The target is an IS200/IS605 family transposase from Aeromonas caviae, or possibly one domain of it: SRHAAYALHVHLVFITKYRKPILGDLHHASFSQCAAEVCRDFGAELKECDGEADHVHMLIEYAPTVQLSVLVISLKAVTSRRLRYDFLDLRGAYSKPVLWT

The starting binder is a nanobody (VHH): QVQLQESGGGLVQAGGSLRLSCAASERNSNIIAMGWFRQGPGKEREFAAAIFLRGGHTYYADSVKGRFTISRDNDKNTVYLQMNSLKPDDTAVYYCAARRPGGGEKIKDPSYYAYWGQGTQVTVSS

Modelled complex:
């Protein structure tokens, strides 16, 4: 339920490790769905999600009660695991199970 | 282990419409995309349309854009190909295909599709 009309917004940019230009259209689609799910689990909403080959930009709406630092950590961890699961080329891009700077 | 069953093919006059469907055999299948490829007489198999199940994004060959629409049902185990404004050049066997996670980034590349149906014939008469 909602008793106030407050919504906070944050712009997040995740940059690929070493700024490698490895992200394509399907990678961004998989990222966007995963990020939306993580946001929803935190009671937040992913409003925009776009980017280029070396980064993803997100606009996230959230309530003041959301712990933003925990959300960011979760977004990085979960999207890295999901994208590396979905795509062999991302698994091969790095020697360790990482994706974001 | 995923089986794909196409239906909806047939004979239709130019300008007509058909709707193909493809049902996957398992509800919890680890499938990340489904799509349609087609092979006309004397031609190589070519991409027609696909839906990427992460987010529901759709992709089309240039030759069918604006005429074909791919969609999925709510349980995500069935996809449809609505084919409008059919032309004789659309005559082909249409194959449903599905891919698992772990492939490459190219949605139109048939080598990334692990599962294939037996095909359904679409014939468009002039």
């Amino acid at each position: 339920s909602r008793h106030a009309a407050y919504a906070l917004h944050v712009h997040l940019v995740f940059i690929t490790k070493y700024r490698k230009p490895i992200l394509g259209d399907l990678h961004h689609a998989s990222f966007s769905q995963c990020a939306a799910e993580v946001c929803r689990d935190f009671g937040a909403e992913l409003k925009e999600c776009d980017g280029e080959a070396d980064h993803v930009h997100m606009l996230i709406e959230y309530a003041p009660t959301v712990q933003l630092s925990v959300l960011v950590i979760s977004l990085k961890a979960v999207t890295s695991r999901r994208l590396r699961y979905d795509f062999l080329d991302l698994r091969g891009a790095y020697s360790k199970p990482v994706l974001w700077t | 282990q995923v089986q794909l069953q196409e239906s909806g093919g047939g004979l239709v006059q130019a300008g007509g419409s058909l709707r193909l469907s493809c049902a996957a055999s398992e509800r919890n299948s680890n499938i990340i995309a489904m799509g349609w490829f087609r092979q006309g007489p004397g031609k190589e198999r070519e991409f027609a349309a696909a839906i990427f199940l992460r987010g529901g994004h759709t992709y089309y060959a240039d030759s069918v854009k604006g005429r074909f629409t791919i969609s999925r049902d709510n349980d995500k185990n069935t996809v449809y190909l609505q084919m409008n404004s059919l032309k004789p050049d659309d005559t082909a066997v249409y194959y449903c295909a599905a891919r698992r996670p772990g492939g490459g980034e190219k949605i139109k590349d048939p080598s990334y599709y692990a599962y294939w149906g037996q095909g359904t014939q679409v014939t468009v008469s002039s």

The site is mostly helical and spans two stretches of the target, G24 to Q33 and R82 to R91. It mixes hydrophobic residues, such as L26, A29 and F87, with the acidic D25, D86 and D89. All three of the nanobody's binding loops, CDR1, CDR2 and CDR3, reach it. Numbering runs sequentially along each chain and follows no antibody scheme.

Every structure and effect on binding here comes from a prediction model's assessment of the interface, not from measurement. Each round makes a swap in the template, the best binder so far.

The first round makes G55Q in CDR2, where the glycine only grazes target Q33. Predicted affinity falls sharply, and the nanobody can no longer be placed with confidence. With so little contact to lose, the cause may lie in the loop itself, since glycine allows backbone angles that most residues find costly.

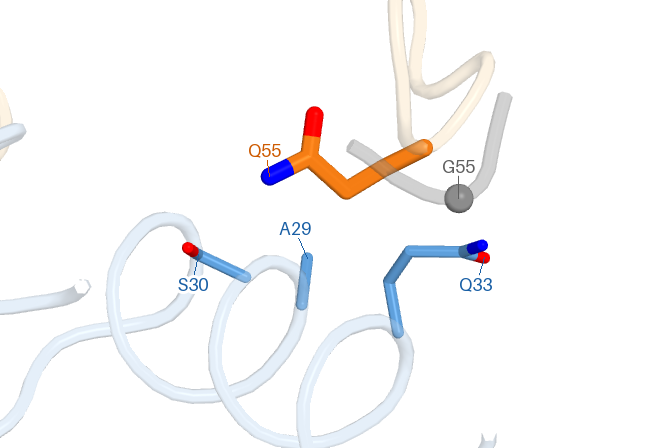
G55Q with target A29, S30 and Q33; close-ups show the old side chain in gray, the new one in orange and target residues in blue. Dashes in these pictures mark polar contacts in a single prediction; the discussion ignores those that don't recur across predictions.

G55E puts an acid at the same spot beside target Q33. The modelled interaction gets much weaker, leaving no reliable pose. Neutral glutamine and charged glutamate fare alike, which suggests a problem of space or backbone shape more than charge.

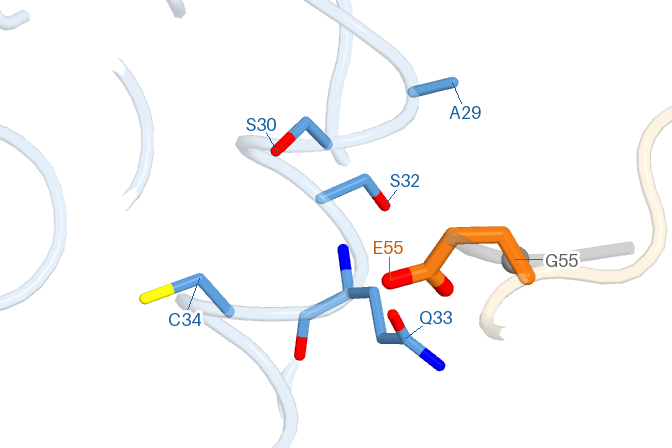
G55E laid onto the template's pose, with target A29, S30, S32, Q33 and C34.

In CDR3, K106R replaces a lysine that brushes target L26. Predicted affinity is about unchanged, and the template keeps its lysine. The arginine finds no consistent partner. Binder Y59 also loses its hydrogen bond to target D25, apparently at little cost.

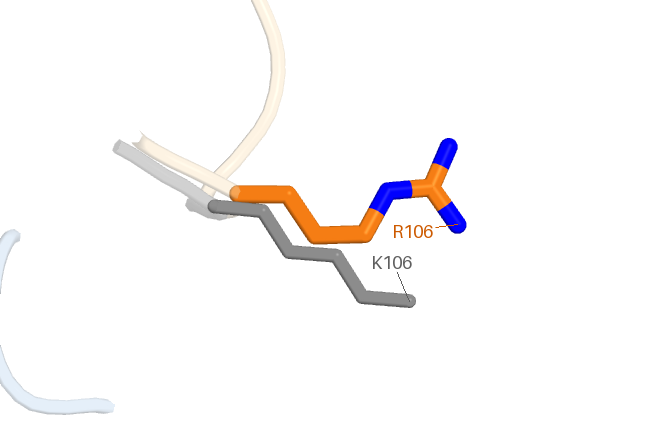
K106R, with no target residue near enough to draw.

G102V alters a CDR3 glycine whose backbone hydrogen-bonds to that of target D86. The swap is predicted to destabilize the complex severely, and no dependable arrangement emerges. Such a bond needs the two main chains close and aligned, which a branched side chain may prevent.

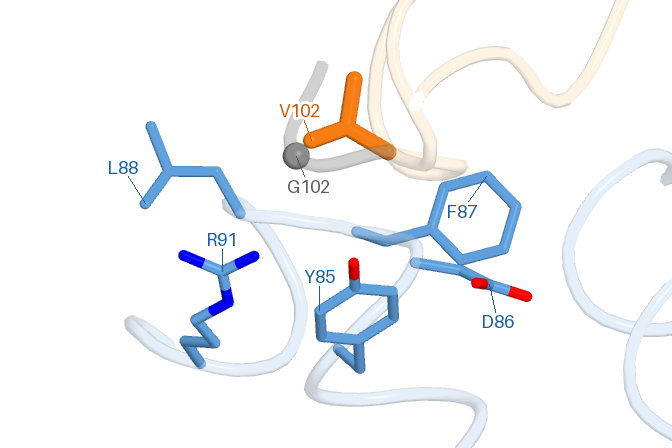
G102V laid onto the template's pose, with target Y85, D86, F87, L88 and R91.

Next comes L53P, at a CDR2 leucine in marginal contact with target Q33. Predicted affinity drops steeply, and the binding mode becomes uncertain. Proline restricts the backbone and lacks an amide hydrogen, so it may misalign binder F52 and R54, which both touch the target.

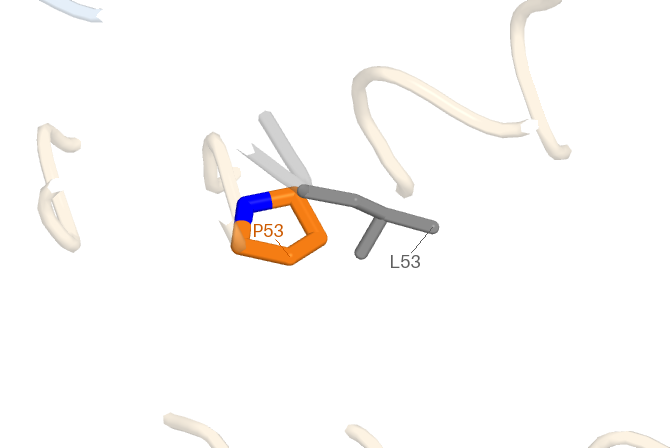
L53P, with no target residue within drawing range.

P101A removes a CDR3 proline ring that rests against target Y85 and D86. The modelled interaction gets weaker. Alanine still touches both, but binder I32 loses contact with target D86, and binder Y59 loses its hydrogen bond to target D25. The proline's rigidity may help seat the wider interface.

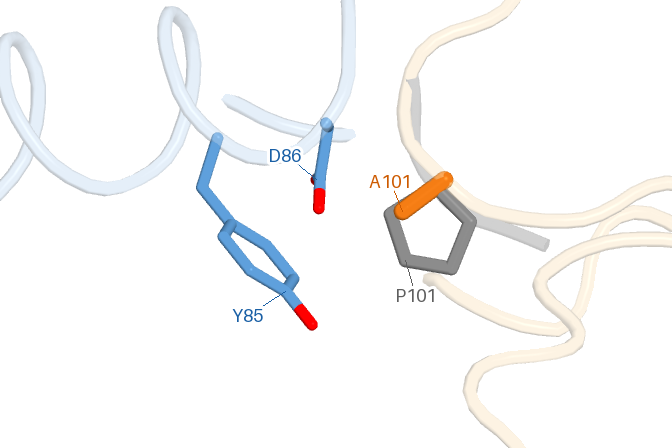
P101A with target Y85 and D86.

G55S gives the glycine near target Q33 a small polar side chain. Predicted affinity falls a long way, with no trustworthy pose to inspect. That even serine is so costly points toward backbone geometry, beyond simple bulk.

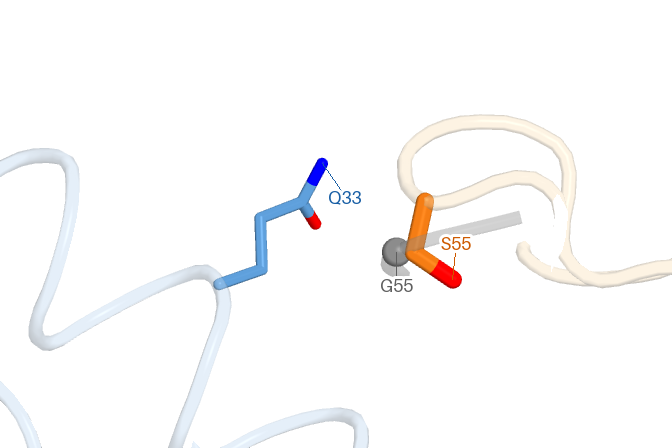
G55S laid onto the template's pose, with target Q33.

R54Y replaces a CDR2 arginine that lies against target S30 and Q33 and forms a salt bridge with target D86, close to the target's positively charged R82. The complex is predicted to be strongly destabilized, and its geometry is unresolved. Tyrosine removes any repulsion between the arginines, but losing the salt bridge probably matters more.

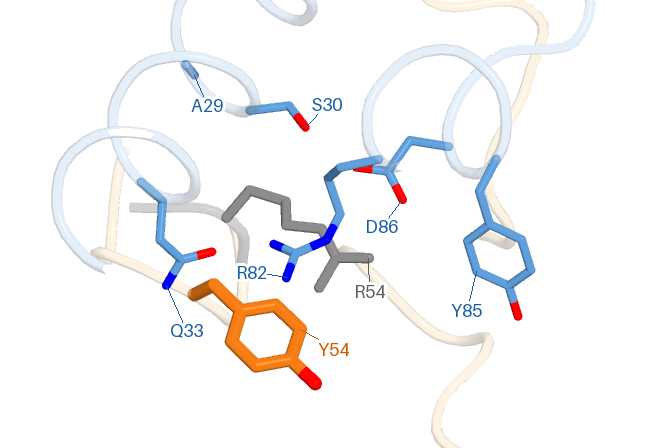
R54Y laid onto the template's pose, with target residues including S30, Q33, R82 and D86.

P101L puts a larger hydrophobic residue where the proline meets target Y85 and D86. The modelled interaction becomes far weaker, and no clear placement survives. Like alanine, leucine gives up the ring's constraint, and its extra bulk may also crowd the target.

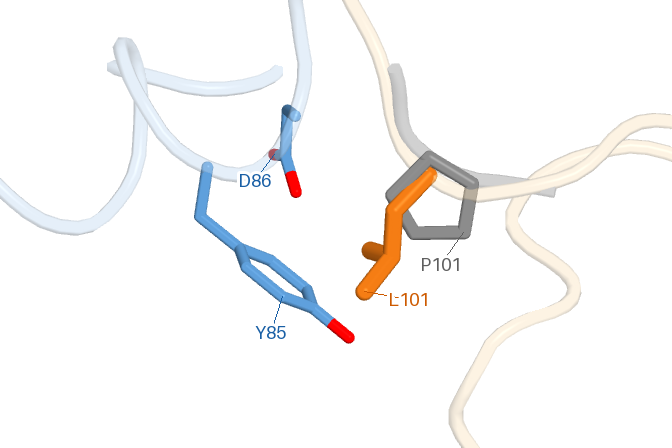
P101L laid onto the template's pose, with target Y85 and D86.

L53F exchanges the leucine that skims target Q33 for an aromatic residue. Predicted affinity rises, and L53F joins the template. The phenylalanine has the same faint contact, so the contacts do not explain the gain. It may support the shape of CDR2, where proline may have distorted it.

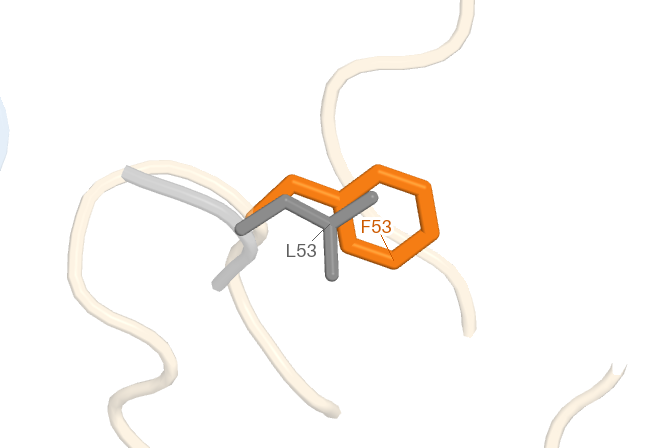
L53F, with no target residue close enough to show.

On this template, R54S shortens the arginine that reaches target S30, Q33 and D86. The swap is predicted to destabilize the complex greatly, and the nanobody has no convincing position. A large and a small neutral residue now give the same result, consistent with a need for arginine's charge and reach.

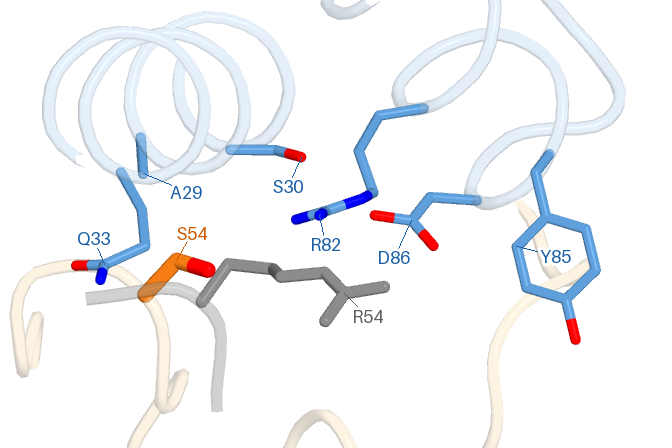
R54S with target residues including S30, Q33, R82 and D86.

G55N tries asparagine in place of the glycine bordering target Q33. Predicted affinity falls, though less than with the earlier swaps here. The asparagine only brushes target A29 and Q33, while binder R54 loses contact with target Q33 and binder H57 with target A29. Asparagine adopts glycine-like backbone angles more readily than most residues, which could explain the milder loss.

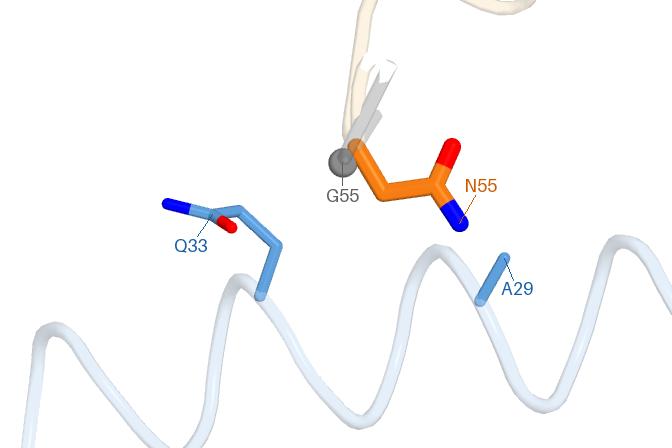
G55N with target A29 and Q33.

Y59V changes a CDR2 tyrosine that leans on target D25 and L26 and hydrogen-bonds to the former. The modelled interaction weakens drastically, without a credible pose. The hydrogen bond was lost cheaply with K106R, so the likelier cause is loss of the ring's packing, which the shorter valine may not reproduce.

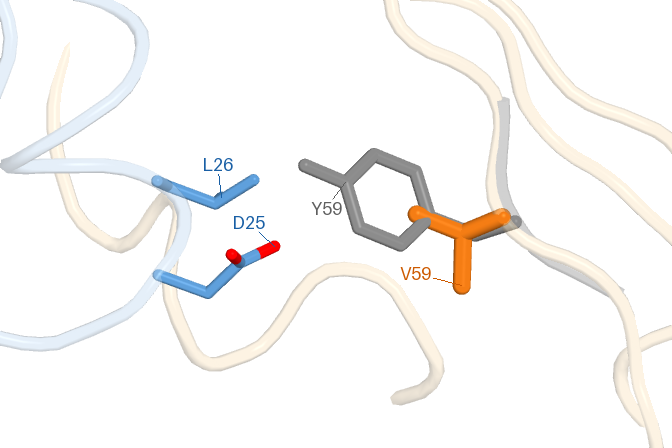
Y59V laid onto the template's pose, with target D25 and L26.

Also in CDR2, F52L replaces a ring nestled against target L26, A29 and F87. Predicted affinity falls heavily, and the new contacts cannot be read with confidence. Leucine is hydrophobic too, so this patch seems to need the size or flat shape of phenylalanine.

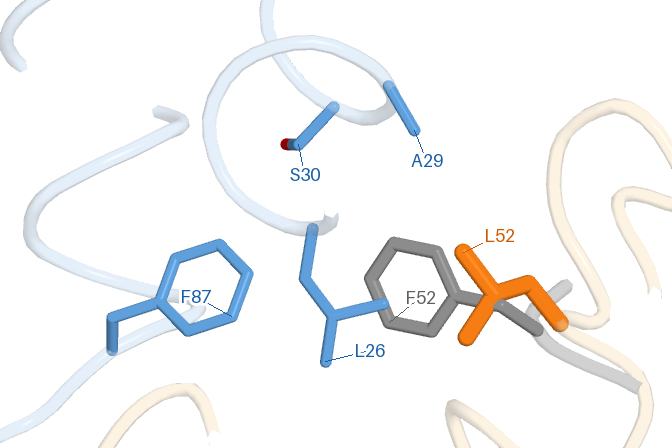
F52L laid onto the template's pose, with target L26, A29, S30 and F87.

G102F adds a ring to the glycine that bonds with the backbone of target D86. The result is a much weaker modelled interaction with no settled pose. Taken with valine, this suggests that the close approach of the two chains leaves little room for a side chain.

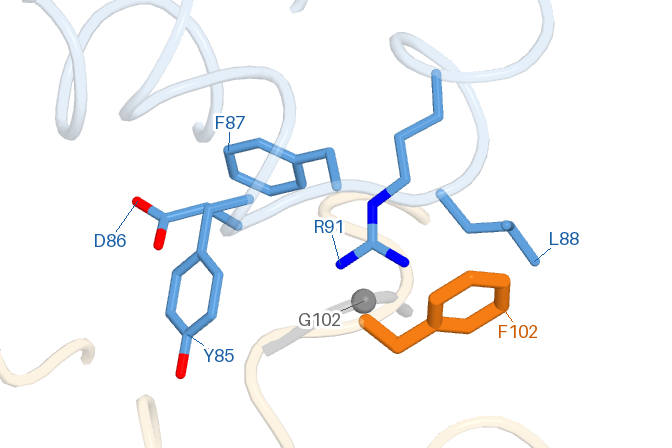
G102F laid onto the template's pose, with target Y85, D86, F87, L88 and R91.

E105N changes a CDR3 glutamate that contacts target G24 through H27 and hydrogen-bonds to the backbone of target D25 and L26. The swap is predicted to stabilize the complex and is carried forward alongside L53F. Asparagine keeps both bonds, adds one to the backbone of target H27, and still lies against target G24 and H27. Its own backbone bonds to target D89. Elsewhere, binder R54 gains contact with target R82, and the backbone of binder G55 bonds to target Q33. A short neutral amide probably fits the exposed backbone at the start of this helix while avoiding repulsion from the nearby aspartates.

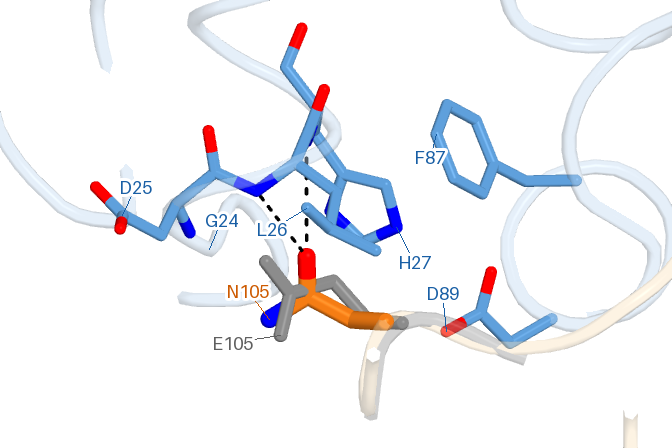
E105N with target G24, D25, L26, H27, F87 and D89.

In CDR1, I32F enlarges a residue that sits against target D86. Predicted affinity falls sharply. The ring touches both D86 and F87 on the target, but binder F52 trades target F87 for S30, and binder R54 loses contact with target R82. The new ring may be displacing a well-seated neighbor, so an added contact need not be a gain.

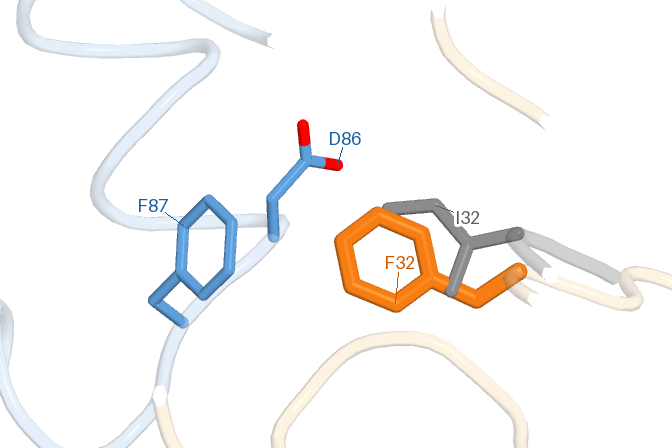
I32F with target D86 and F87.

K106L puts a hydrophobic residue in place of the lysine at the edge of target L26. The modelled interaction stays about as strong, and the template is unchanged. Leucine makes the same glancing contact, while binder G55 loses its bond to target Q33. As with arginine, the side chain here seems to contribute little.

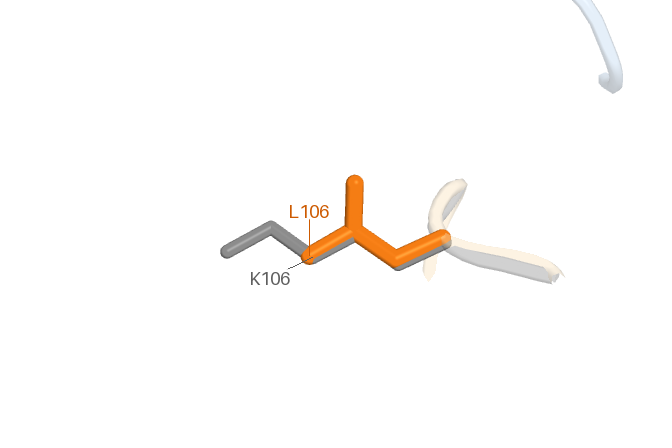
K106L, with no target residue near enough to draw.

N105R replaces the asparagine that touches target G24 and bonds to target D25, L26, H27 and D89. A large destabilization of the complex is predicted. That whole network gives way to a hydrogen bond with the backbone of target I22. Arginine is probably too long for this niche and, unlike glutamate or asparagine, has no side-chain oxygen to accept bonds from backbone amides.

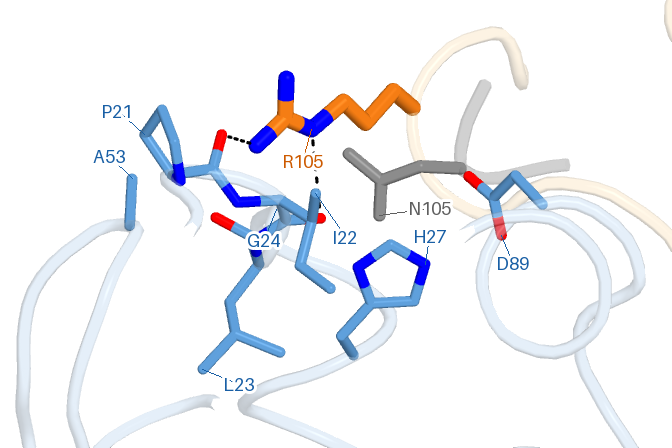
N105R with target residues including I22, G24, H27 and D89.

The best design overall is L53F+E105N: QVQLQESGGGLVQAGGSLRLSCAASERNSNIIAMGWFRQGPGKEREFAAAIFFRGGHTYYADSVKGRFTISRDNDKNTVYLQMNSLKPDDTAVYYCAARRPGGGNKIKDPSYYAYWGQGTQVTVSS

Its predicted affinity is higher than that of the starting nanobody, and its interface is modelled with moderate confidence.

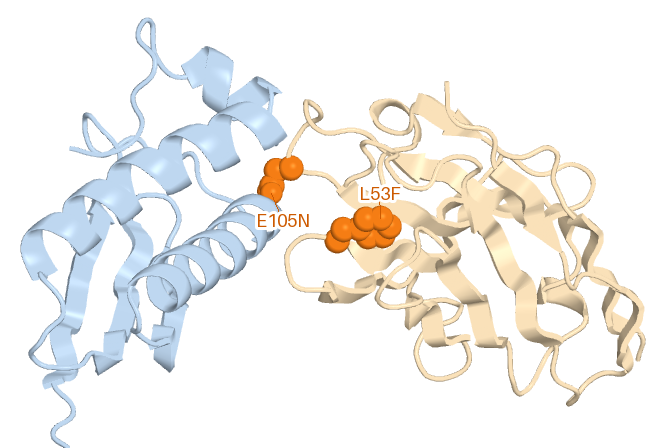
The whole final complex, with the target in pale blue, the binder in pale orange and the side chains of L53F+E105N as orange spheres.

Against this target, the predictions favor a CDR2 with aromatic rings at binder positions 52 and 59, the first against target L26, A29 and F87 and the second against target L26, plus an arginine at 54 to pair with target D86. In CDR3 they favor a rigid P101 against target Y85, followed by G102 and G103 (the latter never varied), which bond to the target backbone around D86 and L88. At binder position 105 they prefer a short neutral amide that bonds to the backbone of target D25 through H27. Phenylalanine at binder position 53 helps for reasons the contacts leave open, while 106 tolerates both replacements tried.

The predictions argue against adding side chains at binder G55 or G102, putting proline at 53 or removing it from 101, neutralizing 54, shrinking the rings at 52 and 59, and placing bulky residues at 32 or 105. Preserving the shape of the loops appears to matter as much as choosing the side chains that touch the target.